# Swaps in an antibody Fv against a Halomonas RHS repeat protein

The target is an RHS repeat domain-containing protein from Halomonas: RFYDEHGRPAQRIDADGSQTTLAYDEAGRLGELTLGNGAVYRFAYDAMDRLISETGPDGREQHYAYDAAGQLIERTEVNRPGPDGQPLVTRFDYDVNGRLTARHLPETDAAPASTERYQWRADGQLAGAEN

The starting Fv, numbered sequentially along each chain: VH: EVQLVESGGGLIQPGGSLRLSCVVSGFTVSSAGMSWIRQAPGKGLEWVSVIESSGYTRYADSVKGRFTISRDSSQNTLYLQMNSLRAEDTAVYYCARDSPENSAWGQGTLVTVSS VL: DIQMTQSPSPLSASVGDRVTITCQASQDIFDFLNWYQQKPGKAPKLLIHDATSLQAGVPSRFSGSGSGTDFTFTISSLQPEDIATYYCQQDLMYPFTFGGGTKVEIK

In silico complex, binder last:
């Protein structure tokens, strides 16, 4: 890998010989990623440095929303409409310890809506997952 | 030969302070990003902090304001100053070079925070 | 923070079995995904970086696949020395979060 003047990864030679390029904003957060195929992704953050949007090369956008504790509760694929013409929305539920207990996947052209549920042991290890 | 050796762990009461050291050989401590990663007994890995080669630092929210990462290039040593320690800080603390192509980890040093 | 969710632990299998561990990221991390092996009392050892690239000296029975949010780590034929806890980690953006780990055991 190659690094910028701050020691951050700036360029990677991929296994196929192409290059992935990373560029950072003034706060040192990843602002832009260019993949080996030339696809460019841009990232935006809120005042708390949380990722709130990602914009891809074809105008695809993903938006992220958080609860008051800073946990990711919603991911929206804004311009990839589902079967009903609405954006694809994934929702996340947590227990009181901040551990993920459910992921609610939207219906897509390829798959029906589903819910993945997670059971956690007292030691913090994932005991089970079901959908 | 690359080696990272942590020290400074021990038993401390809540509210206390400790400074961990990671003596580095085989590369210059300032030539790469350096991280602290911790693991509570029987639990998973948790990223704690990084100091980038430029000196820019970043912290996990759980330690921000209490822990300070630093380095001394003349001694080739990475440090973690831990203040206001809590029971949930009990863990083995690893230092690591922040580079997948040149992955290197120390053996860890145990910090126990208990009354 | 990017949350990483791994397959349930422990995972019990017999010697010679194909073992598959999954890892899901809460947001697109492209191929910025590492797999670590940790044996009791030892530091983690990096096996796979960039989702699919084996570290030098890592046996070819280990492999990784996936991109975006869904990743898979595979041991093609489980050996007794592969008994360990396996962690995924994203390294796209700080904090470089780990999955909760999946302990592989022999039946």
């Amino acid at each position: 890998r190659f690094y910028d003047e701050h020691g951050r990864p700036a360029q990677r030679i991929d296994a196929d010989g192409s290059q992935t390029t990373l560029a950072y904003d003034e706060a040192g957060r990843l602002g832009e990623l260019t993949l080996g195929n030339g696809a460019v992704y841009r990232f935006a953050y809120d005042a708390m440095d949380r990722l709130i949007s990602e914009t891809g090369p074809d105008g695809r956008e993903q938006h992220y929303a958080y609860d008051a504790a800073g946990q990711l509760i919603e991911r929206t694929e804004v311009n990839r409409p589902g079967p009903d013409g609405q954006p694809l929305v994934t929702r996340f539920d947590y227990d009181v310890n901040g551990r993920l207990t459910a992921r609610h996947l939207p219906e897509t052209d390829a798959a029906p809506a589903s819910t993945e549920r997670y059971q956690w042991r007292a030691d913090g290890q994932l005991a089970g997952a079901e959908n | 030969e690359v080696q990272l050796v942590e020290s400074g762990g021990g038993l401390i009461q809540p509210g206390g302070s400790l400074r961990l050291s990671c003596v580095v050989s085989g590369f210059t401590v300032s030539s790469a990003g350096m991280s602290w990663i911790r693991q509570a007994p029987g639990k998973g890995l948790e990223w704690v902090s990084v100091i980038e080669s430029s000196g820019y630092t970043r912290y996990a929210d759980s330690v921000k304001g209490r822990f300070t990462i630093s380095r001394d290039s003349s001694q080739n040593t990475l440090y973690l100053q831990m203040n206001s320690l809590r029971a949930e800080d009990t863990a083995v603390y690893y230092c690591a070079r922040d580079s997948p192509e040149n992955s290197a980890w120390g053996q860890g040093t145990l910090v126990t925070v208990s009354s | 923070d990017i949350q990483m969710t791994q397959s349930p632990s422990p995972l019990s299998a017999s010697v010679g079995d194909r073992v598959t561990i999954t890892c899901q990221a809460s947001q697109d991390i492209f191929d910025f995904l590492n797999w670590y092996q940790q044996k009791p009392g030892k530091a983690p050892k990096l096996l796979i970086h960039d989702a699919t690239s084996l570290q030098a000296g890592v046996p070819s029975r280990f492999s990784g696949s996936g991109s975006g949010t869904d990743f898979t780590f595979t041991i093609s034929s489980l050996q007794p020395e592969d008994i360990a806890t396996y962690y995924c980690q994203q390294d796209l953006m700080y904090p470089f979060t780990f999955g909760g780990g999946t302990k592989v055991e022999i039946k």

Nothing here is measured, as all structures and effects on binding are a model's predictions.

## Heavy-chain E52->F, light-chain S53->T

Problem: Heavy-chain E52 in CDR-H2 rests against target R8, while light-chain S53 in CDR-L2 has no lasting contact. Would these swaps hurt the predicted grip?

Solution: No, it should improve, and this variant becomes the parent sequence for the next trial. Heavy-chain F52 still meets target R8, its neighbours S53 and S54 gain hydrogen bonds to target H6, and light-chain T53 stays free. An aromatic ring may suit arginine's flat end, though neither swap is isolated.

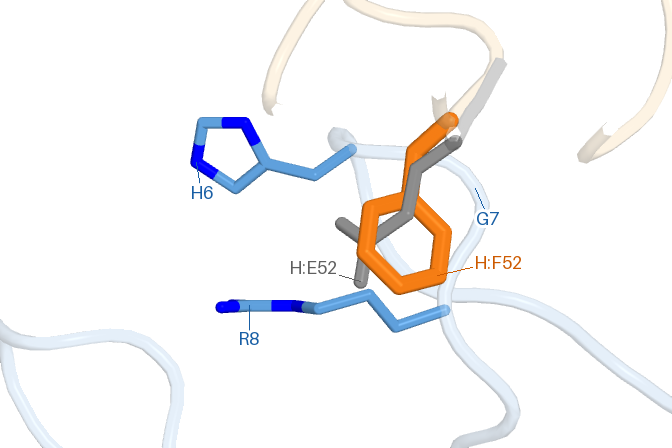
Heavy-chain E52->F, with the old side chain gray, the new one orange, and target H6, G7 and R8 blue. These views use one predicted model apiece and draw its polar contacts as dashes; only those that persist from model to model count as bonds in the text.

## Light-chain F30->Y and F32->R

Problem: In light-chain CDR-L1, F30 touches target L33, L35, Y41 and F43, and F32 touches target T20, L22 and L33. Is replacing them bad news for predicted binding?

Solution: Yes, very bad news, and the parent sequence stays. No reliable pose emerges. A hydroxyl and a charge may be costly to bury on this greasy patch.

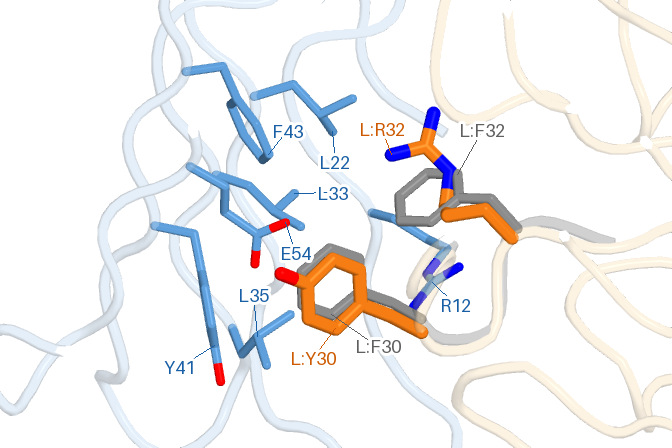
Light-chain F30->Y and F32->R with target L22, L33, Y41 and F43.

## Heavy-chain S99->H, light-chain D31->W and F32->M

Problem: Heavy-chain S99 in CDR-H3 hydrogen-bonds to target Y3. Light-chain D31 forms a salt bridge with target R12, and light-chain F32 covers target T20, L22 and L33. Is the predicted effect on affinity positive, negative or null?

Solution: Strongly negative, so nothing is kept. The model cannot place this variant with confidence, perhaps because a charge pair and an aromatic contact disappear together.

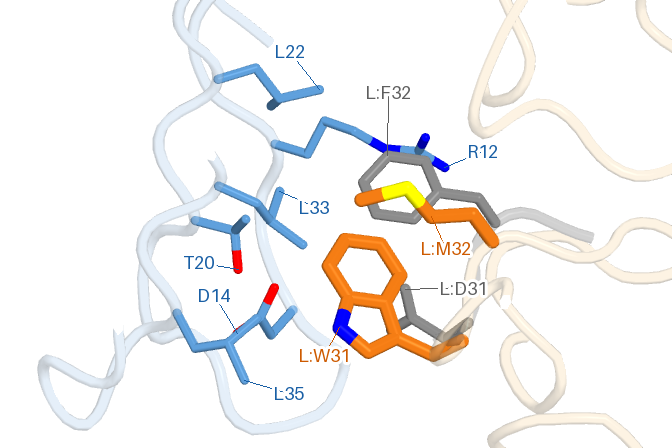
Light-chain F32->M and D31->W with target R12, T20 and L22.

## Heavy-chain Y56->E, light-chain F30->D and D31->Y

Problem: Heavy-chain Y56 in CDR-H2 hydrogen-bonds to the target backbone at A27 and touches target G28. Light-chain F30 sits on the hydrophobic patch, and light-chain D31 pairs with target R12. Are these swaps expected to strengthen binding?

Solution: No, they are predicted to weaken it greatly and are dropped. The pose is uncertain, but aspartate seems ill suited to a nonpolar surface, and tyrosine cannot replace a salt bridge.

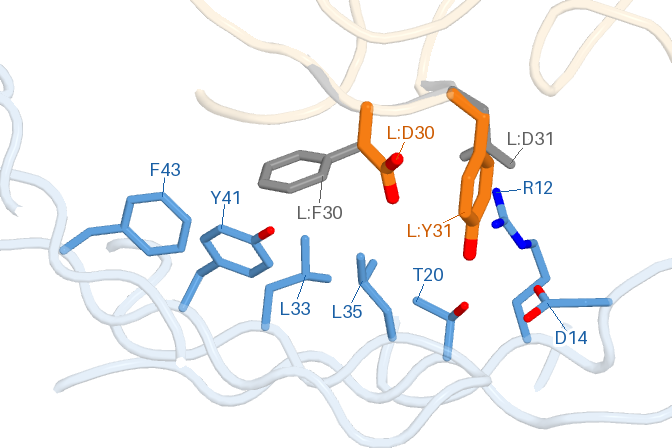
Light-chain F30->D and D31->Y with target R12, L33 and Y41.

## Heavy-chain R58->K, light-chain D91->S

Problem: Heavy-chain R58 in CDR-H2 hydrogen-bonds to the backbone of target G28. Light-chain D91 in CDR-L3 forms a salt bridge with target R1. Would this variant loosen the modelled grip?

Solution: No, predicted binding holds about steady, and the parent sequence is retained. Lysine keeps the backbone bond, while serine loses contact. That salt bridge may contribute little here.

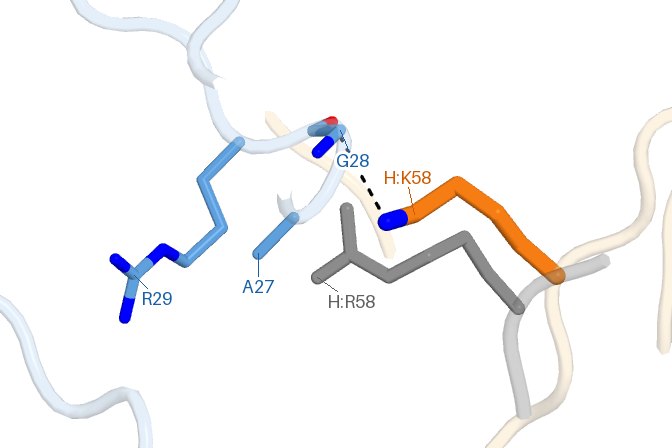
Heavy-chain R58->K with target A27, G28 and R29.

## Heavy-chain G33->A and F52->V, light-chain M93->L

Problem: Heavy-chain G33 in CDR-H1 has no regular partner, and heavy-chain F52 leans on target R8. Light-chain M93 in CDR-L3 touches target L30, F43 and L51. May I ask whether these swaps are bad news for predicted binding?

Solution: No, they are good news, and all enter the parent sequence. Heavy-chain A33 and V52 both meet target Y3, and heavy-chain Y56 settles against target H6 and G7. Light-chain L93 keeps only target L30. Small nonpolar groups may fit around the target's tyrosine well enough to offset hydrogen bonds lost by heavy-chain S53.

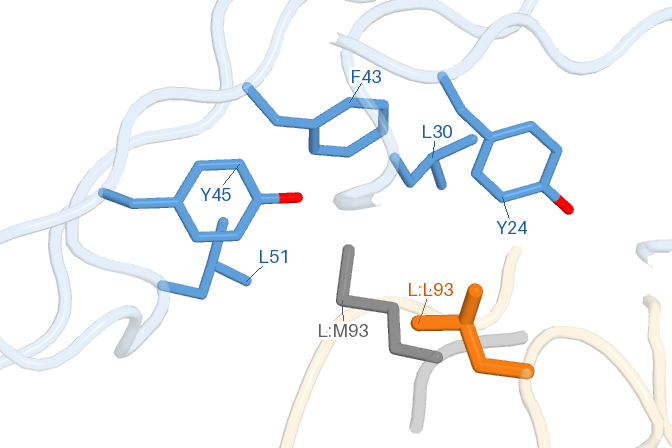
Light-chain M93->L with target L30, F43 and L51.

## Light-chain F32->T and L92->Y

Problem: Light-chain F32 lies against target R12, T20, L22 and L33, while light-chain L92 in CDR-L3 grazes those leucines. Is the computed effect on affinity positive, negative or null?

Solution: Strongly negative, and both swaps are discarded. No dependable pose is found. Threonine may be too small to replace the ring, or tyrosine may crowd the site.

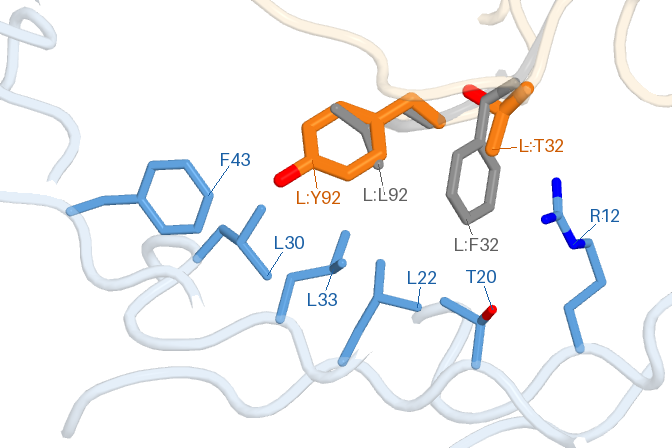
Light-chain L92->Y and F32->T with target R12, L22 and L33.

## Heavy-chain Y56->S, light-chain F30->L and F32->Y

Problem: Heavy-chain Y56 touches target H6 and G7. Light-chain F30 covers target L33, Y41 and F43, and light-chain F32 covers target R12, T20, L22 and L33. Is predicted binding likely to strengthen?

Solution: No, it weakens sharply, so the parent sequence stands. The pose shifts, and the serine bonds to the backbone of target E5. The leucine misses target F43, while the tyrosine keeps target R12 but trades the leucines for hydrogen bonds to target D14 and T20. New polar contacts apparently fail to repay the lost packing.

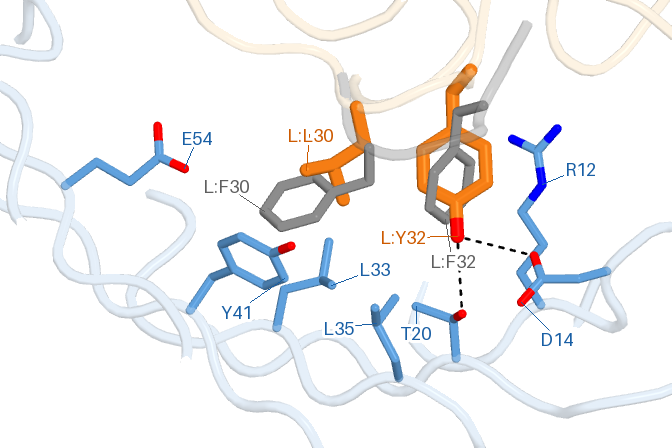
Light-chain F32->Y and F30->L with target D14, T20, L33 and Y41.

## Heavy-chain A33->S, light-chain T53->I and Y94->P

Problem: Heavy-chain A33 contacts target Y3, light-chain T53 brushes target A15, and light-chain Y94 in CDR-L3 rests on target P9. Would these swaps hurt the predicted grip?

Solution: No, it should stay about level, and they are not adopted. Each new residue packs against its predecessor's partner. Heavy-chain D98 gains a hydrogen bond to target Y3, while light-chain F32 leaves target L22 and L33, so gains and losses may cancel.

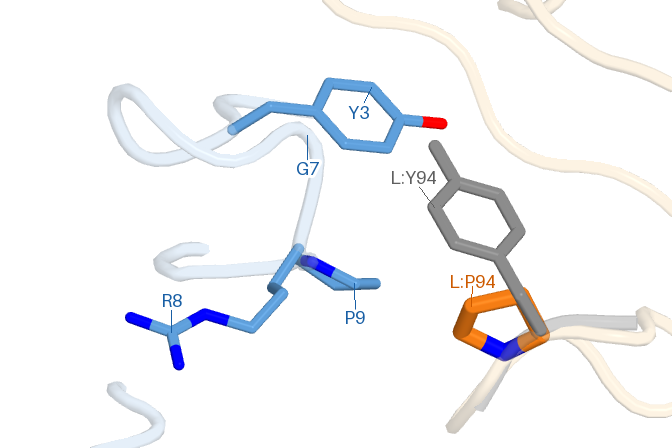
Light-chain Y94->P with target Y3 and P9.

## Light-chain Q27->Y, F32->W and T53->V

Problem: Light-chain Q27 in CDR-L1 touches target L51 and Y64. Light-chain F32 meets target R12, T20, L22 and L33, and light-chain T53 skims target A15. Are these swaps bad news for modelled binding?

Solution: Yes, very bad, and none is kept. Tyrosine preserves glutamine's contacts, valine has none, and tryptophan touches target R1, P9, R12 and L22. Heavy-chain A33 and V52 lose target Y3, suggesting that the larger ring disturbs the fit nearby.

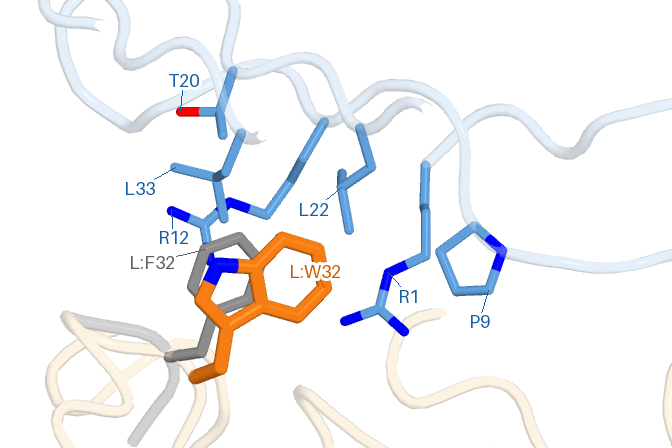
Light-chain F32->W with target R1, P9, R12 and L22.

## Heavy-chain A33->M, light-chain F30->M and Y94->M

Problem: Heavy-chain A33 meets target Y3, light-chain F30 covers target L33, Y41 and F43, and light-chain Y94 meets target P9. Is the expected effect on affinity positive, negative or null?

Solution: Strongly negative, leaving the parent sequence unchanged. Light-chain M30 keeps its partners, but light-chain M94 loses contact and heavy-chain M33 merely grazes target P9. Heavy-chain V52 and Y56 also lose their packing. Methionine may be too long for the space beside target Y3.

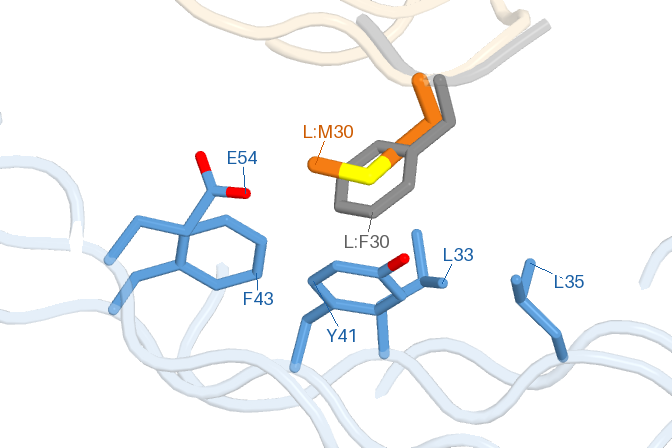
Light-chain F30->M with target L33, Y41 and F43.

## Heavy-chain V52->W and Y56->R

Problem: Heavy-chain V52 touches target Y3, and heavy-chain Y56 touches target H6 and G7. Are these swaps likely to strengthen computed binding?

Solution: No, it weakens greatly, and they are dropped. In a shifted pose, tryptophan lies on target R8 and heavy-chain A33 loses target Y3. The new arginine touches target H6 and bonds to the backbone of target E26, but nears target R8. Bulk and charge repulsion may both contribute.

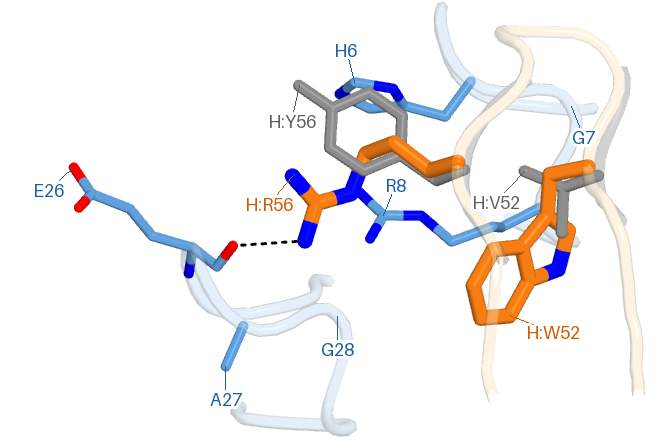
Heavy-chain Y56->R and V52->W with target H6, R8 and E26.

## Heavy-chain S53->D and E101->R, light-chain Y94->L

Problem: Heavy-chain S53 in CDR-H2 has no stable contact, heavy-chain E101 in CDR-H3 just reaches target I13, and light-chain Y94 rests on target P9. Would this variant hurt the predicted grip?

Solution: No, it should improve, and the variant becomes the parent sequence. The arginine hydrogen-bonds to the backbone of target I13, the leucine keeps target P9, and the aspartate stays free. Heavy-chain D98 gains a salt bridge to target R1 and a hydrogen bond to target Y3. These CDR-H3 bonds may outweigh light-chain F32 losing target L22 and L33, though no single swap can be credited.

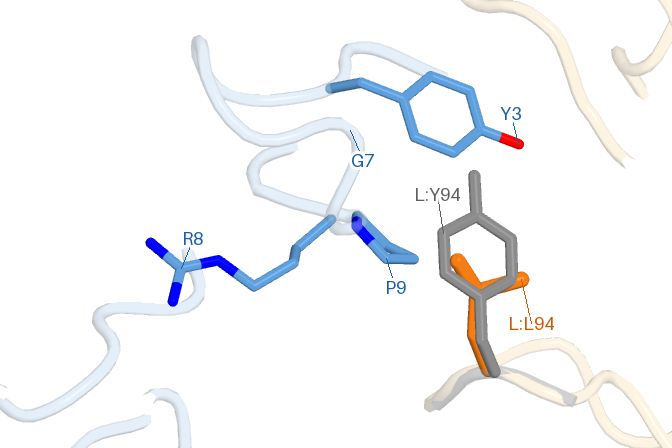
Light-chain Y94->L with target Y3 and P9.

## Heavy-chain A33->Y, light-chain L94->F

Problem: Heavy-chain A33 adjoins target Y3, and light-chain L94 adjoins target P9. May I ask whether rings here are bad news for predicted binding?

Solution: Yes, they are, and neither is kept. Both rings touch target Y3, and phenylalanine retains target P9, but heavy-chain D98 loses its bond to target Y3. Crowding is a plausible cause.

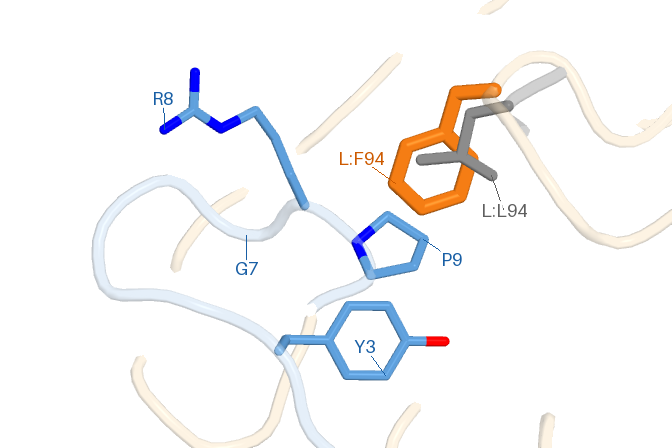
Light-chain L94->F with target Y3 and P9.

## Light-chain F30->R, L92->F and L93->Q

Problem: Light-chain F30 covers target L33, Y41 and F43. Light-chain L92 brushes target P9, L22 and L33, and light-chain L93 contacts target Y24 and L30. Is the predicted effect on affinity positive, negative or null?

Solution: Strongly negative, so the parent sequence remains. There is no trustworthy pose to inspect, but arginine and glutamine probably match these largely nonpolar partners poorly.

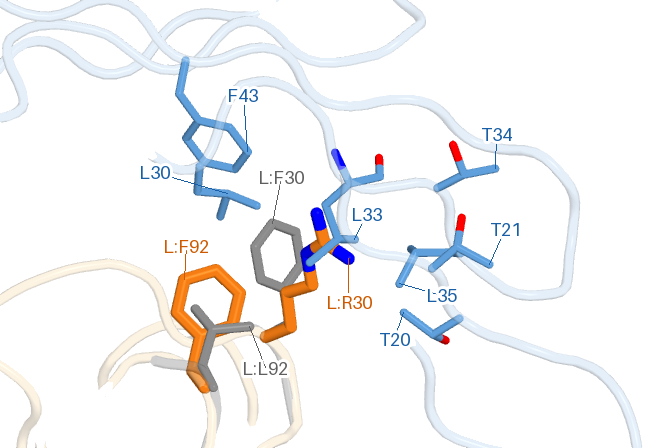
Light-chain F30->R and L92->F with target L30, L33 and F43.

## Light-chain F30->R and D91->N

Problem: Light-chain F30 occupies the same hydrophobic patch, and light-chain D91 pairs with target R1. Is this combination expected to strengthen binding?

Solution: No, predicted binding falls steeply, and the variant is set aside. Its placement is uncertain. Since serine was tolerated at light-chain 91, the arginine is the likelier culprit.

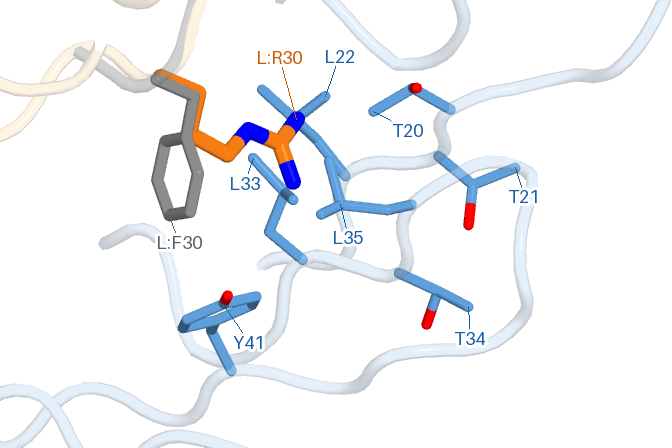
Light-chain F30->R with target L33, L35 and Y41.

## Heavy-chain V52->E, light-chain L93->M and L94->Y

Problem: Heavy-chain V52 touches target Y3 and G7, light-chain L93 touches target Y24 and L30, and light-chain L94 touches target P9. Would restoring the starting residues hurt the modelled grip?

Solution: Yes, it should weaken greatly, and the swaps are rejected. Glutamate meets target H6, G7 and R8, methionine keeps only target L30, and tyrosine loses contact. Neither heavy-chain 33 nor 52 now packs against target Y3, which may explain much of the loss.

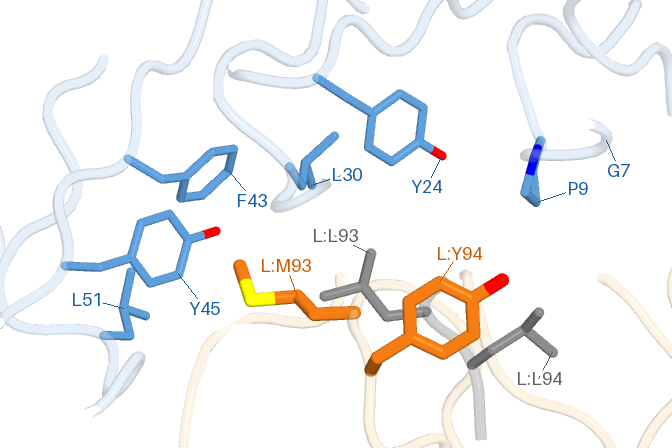
Light-chain L93->M and L94->Y with target P9, Y24 and L30.

## What this target wants from a binder

The best design carries heavy-chain G33->A, E52->V, S53->D and E101->R with light-chain S53->T, M93->L and Y94->L. It has a confidently modelled interface and is predicted to bind far better than the start.

Its sequence is: VH: EVQLVESGGGLIQPGGSLRLSCVVSGFTVSSAAMSWIRQAPGKGLEWVSVIVDSGYTRYADSVKGRFTISRDSSQNTLYLQMNSLRAEDTAVYYCARDSPRNSAWGQGTLVTVSS VL: DIQMTQSPSPLSASVGDRVTITCQASQDIFDFLNWYQQKPGKAPKLLIHDATTLQAGVPSRFSGSGSGTDFTFTISSLQPEDIATYYCQQDLLLPFTFGGGTKVEIK

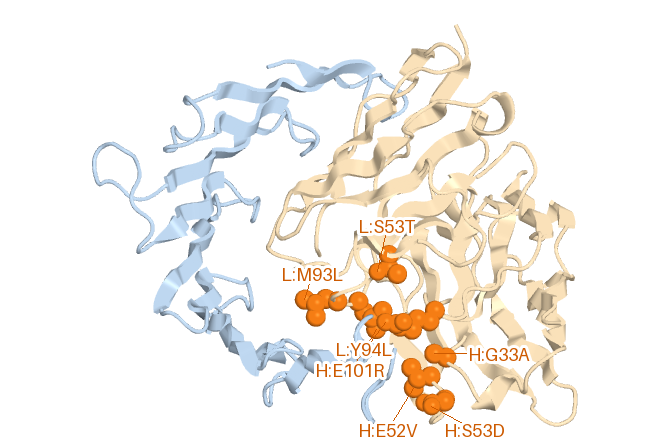
The final complex, with the target pale blue, the binder pale orange, and side chains that differ from the start as orange spheres.

The predictions favor phenylalanine at light-chain 30, against target L33, Y41 and F43, and at light-chain 32, against target R12 and T20. Every variant replacing either fares far worse, although each includes other swaps. They also favor leucines at light-chain 93 and 94, against target Y24, L30 and P9.

Around target Y3, the predictions favor compact residues at heavy-chain 33 and 52, with heavy-chain Y56 against target H6 and G7. In the best model, light-chain D31 and D50 pair with target R12, heavy-chain D98 and the apparently replaceable light-chain D91 pair with target R1, and heavy-chain R101 reaches the target backbone.

The predictions argue against charge on the hydrophobic patch, bulk around target Y3, and trading nonpolar packing in CDR-L1 for hydrogen bonds.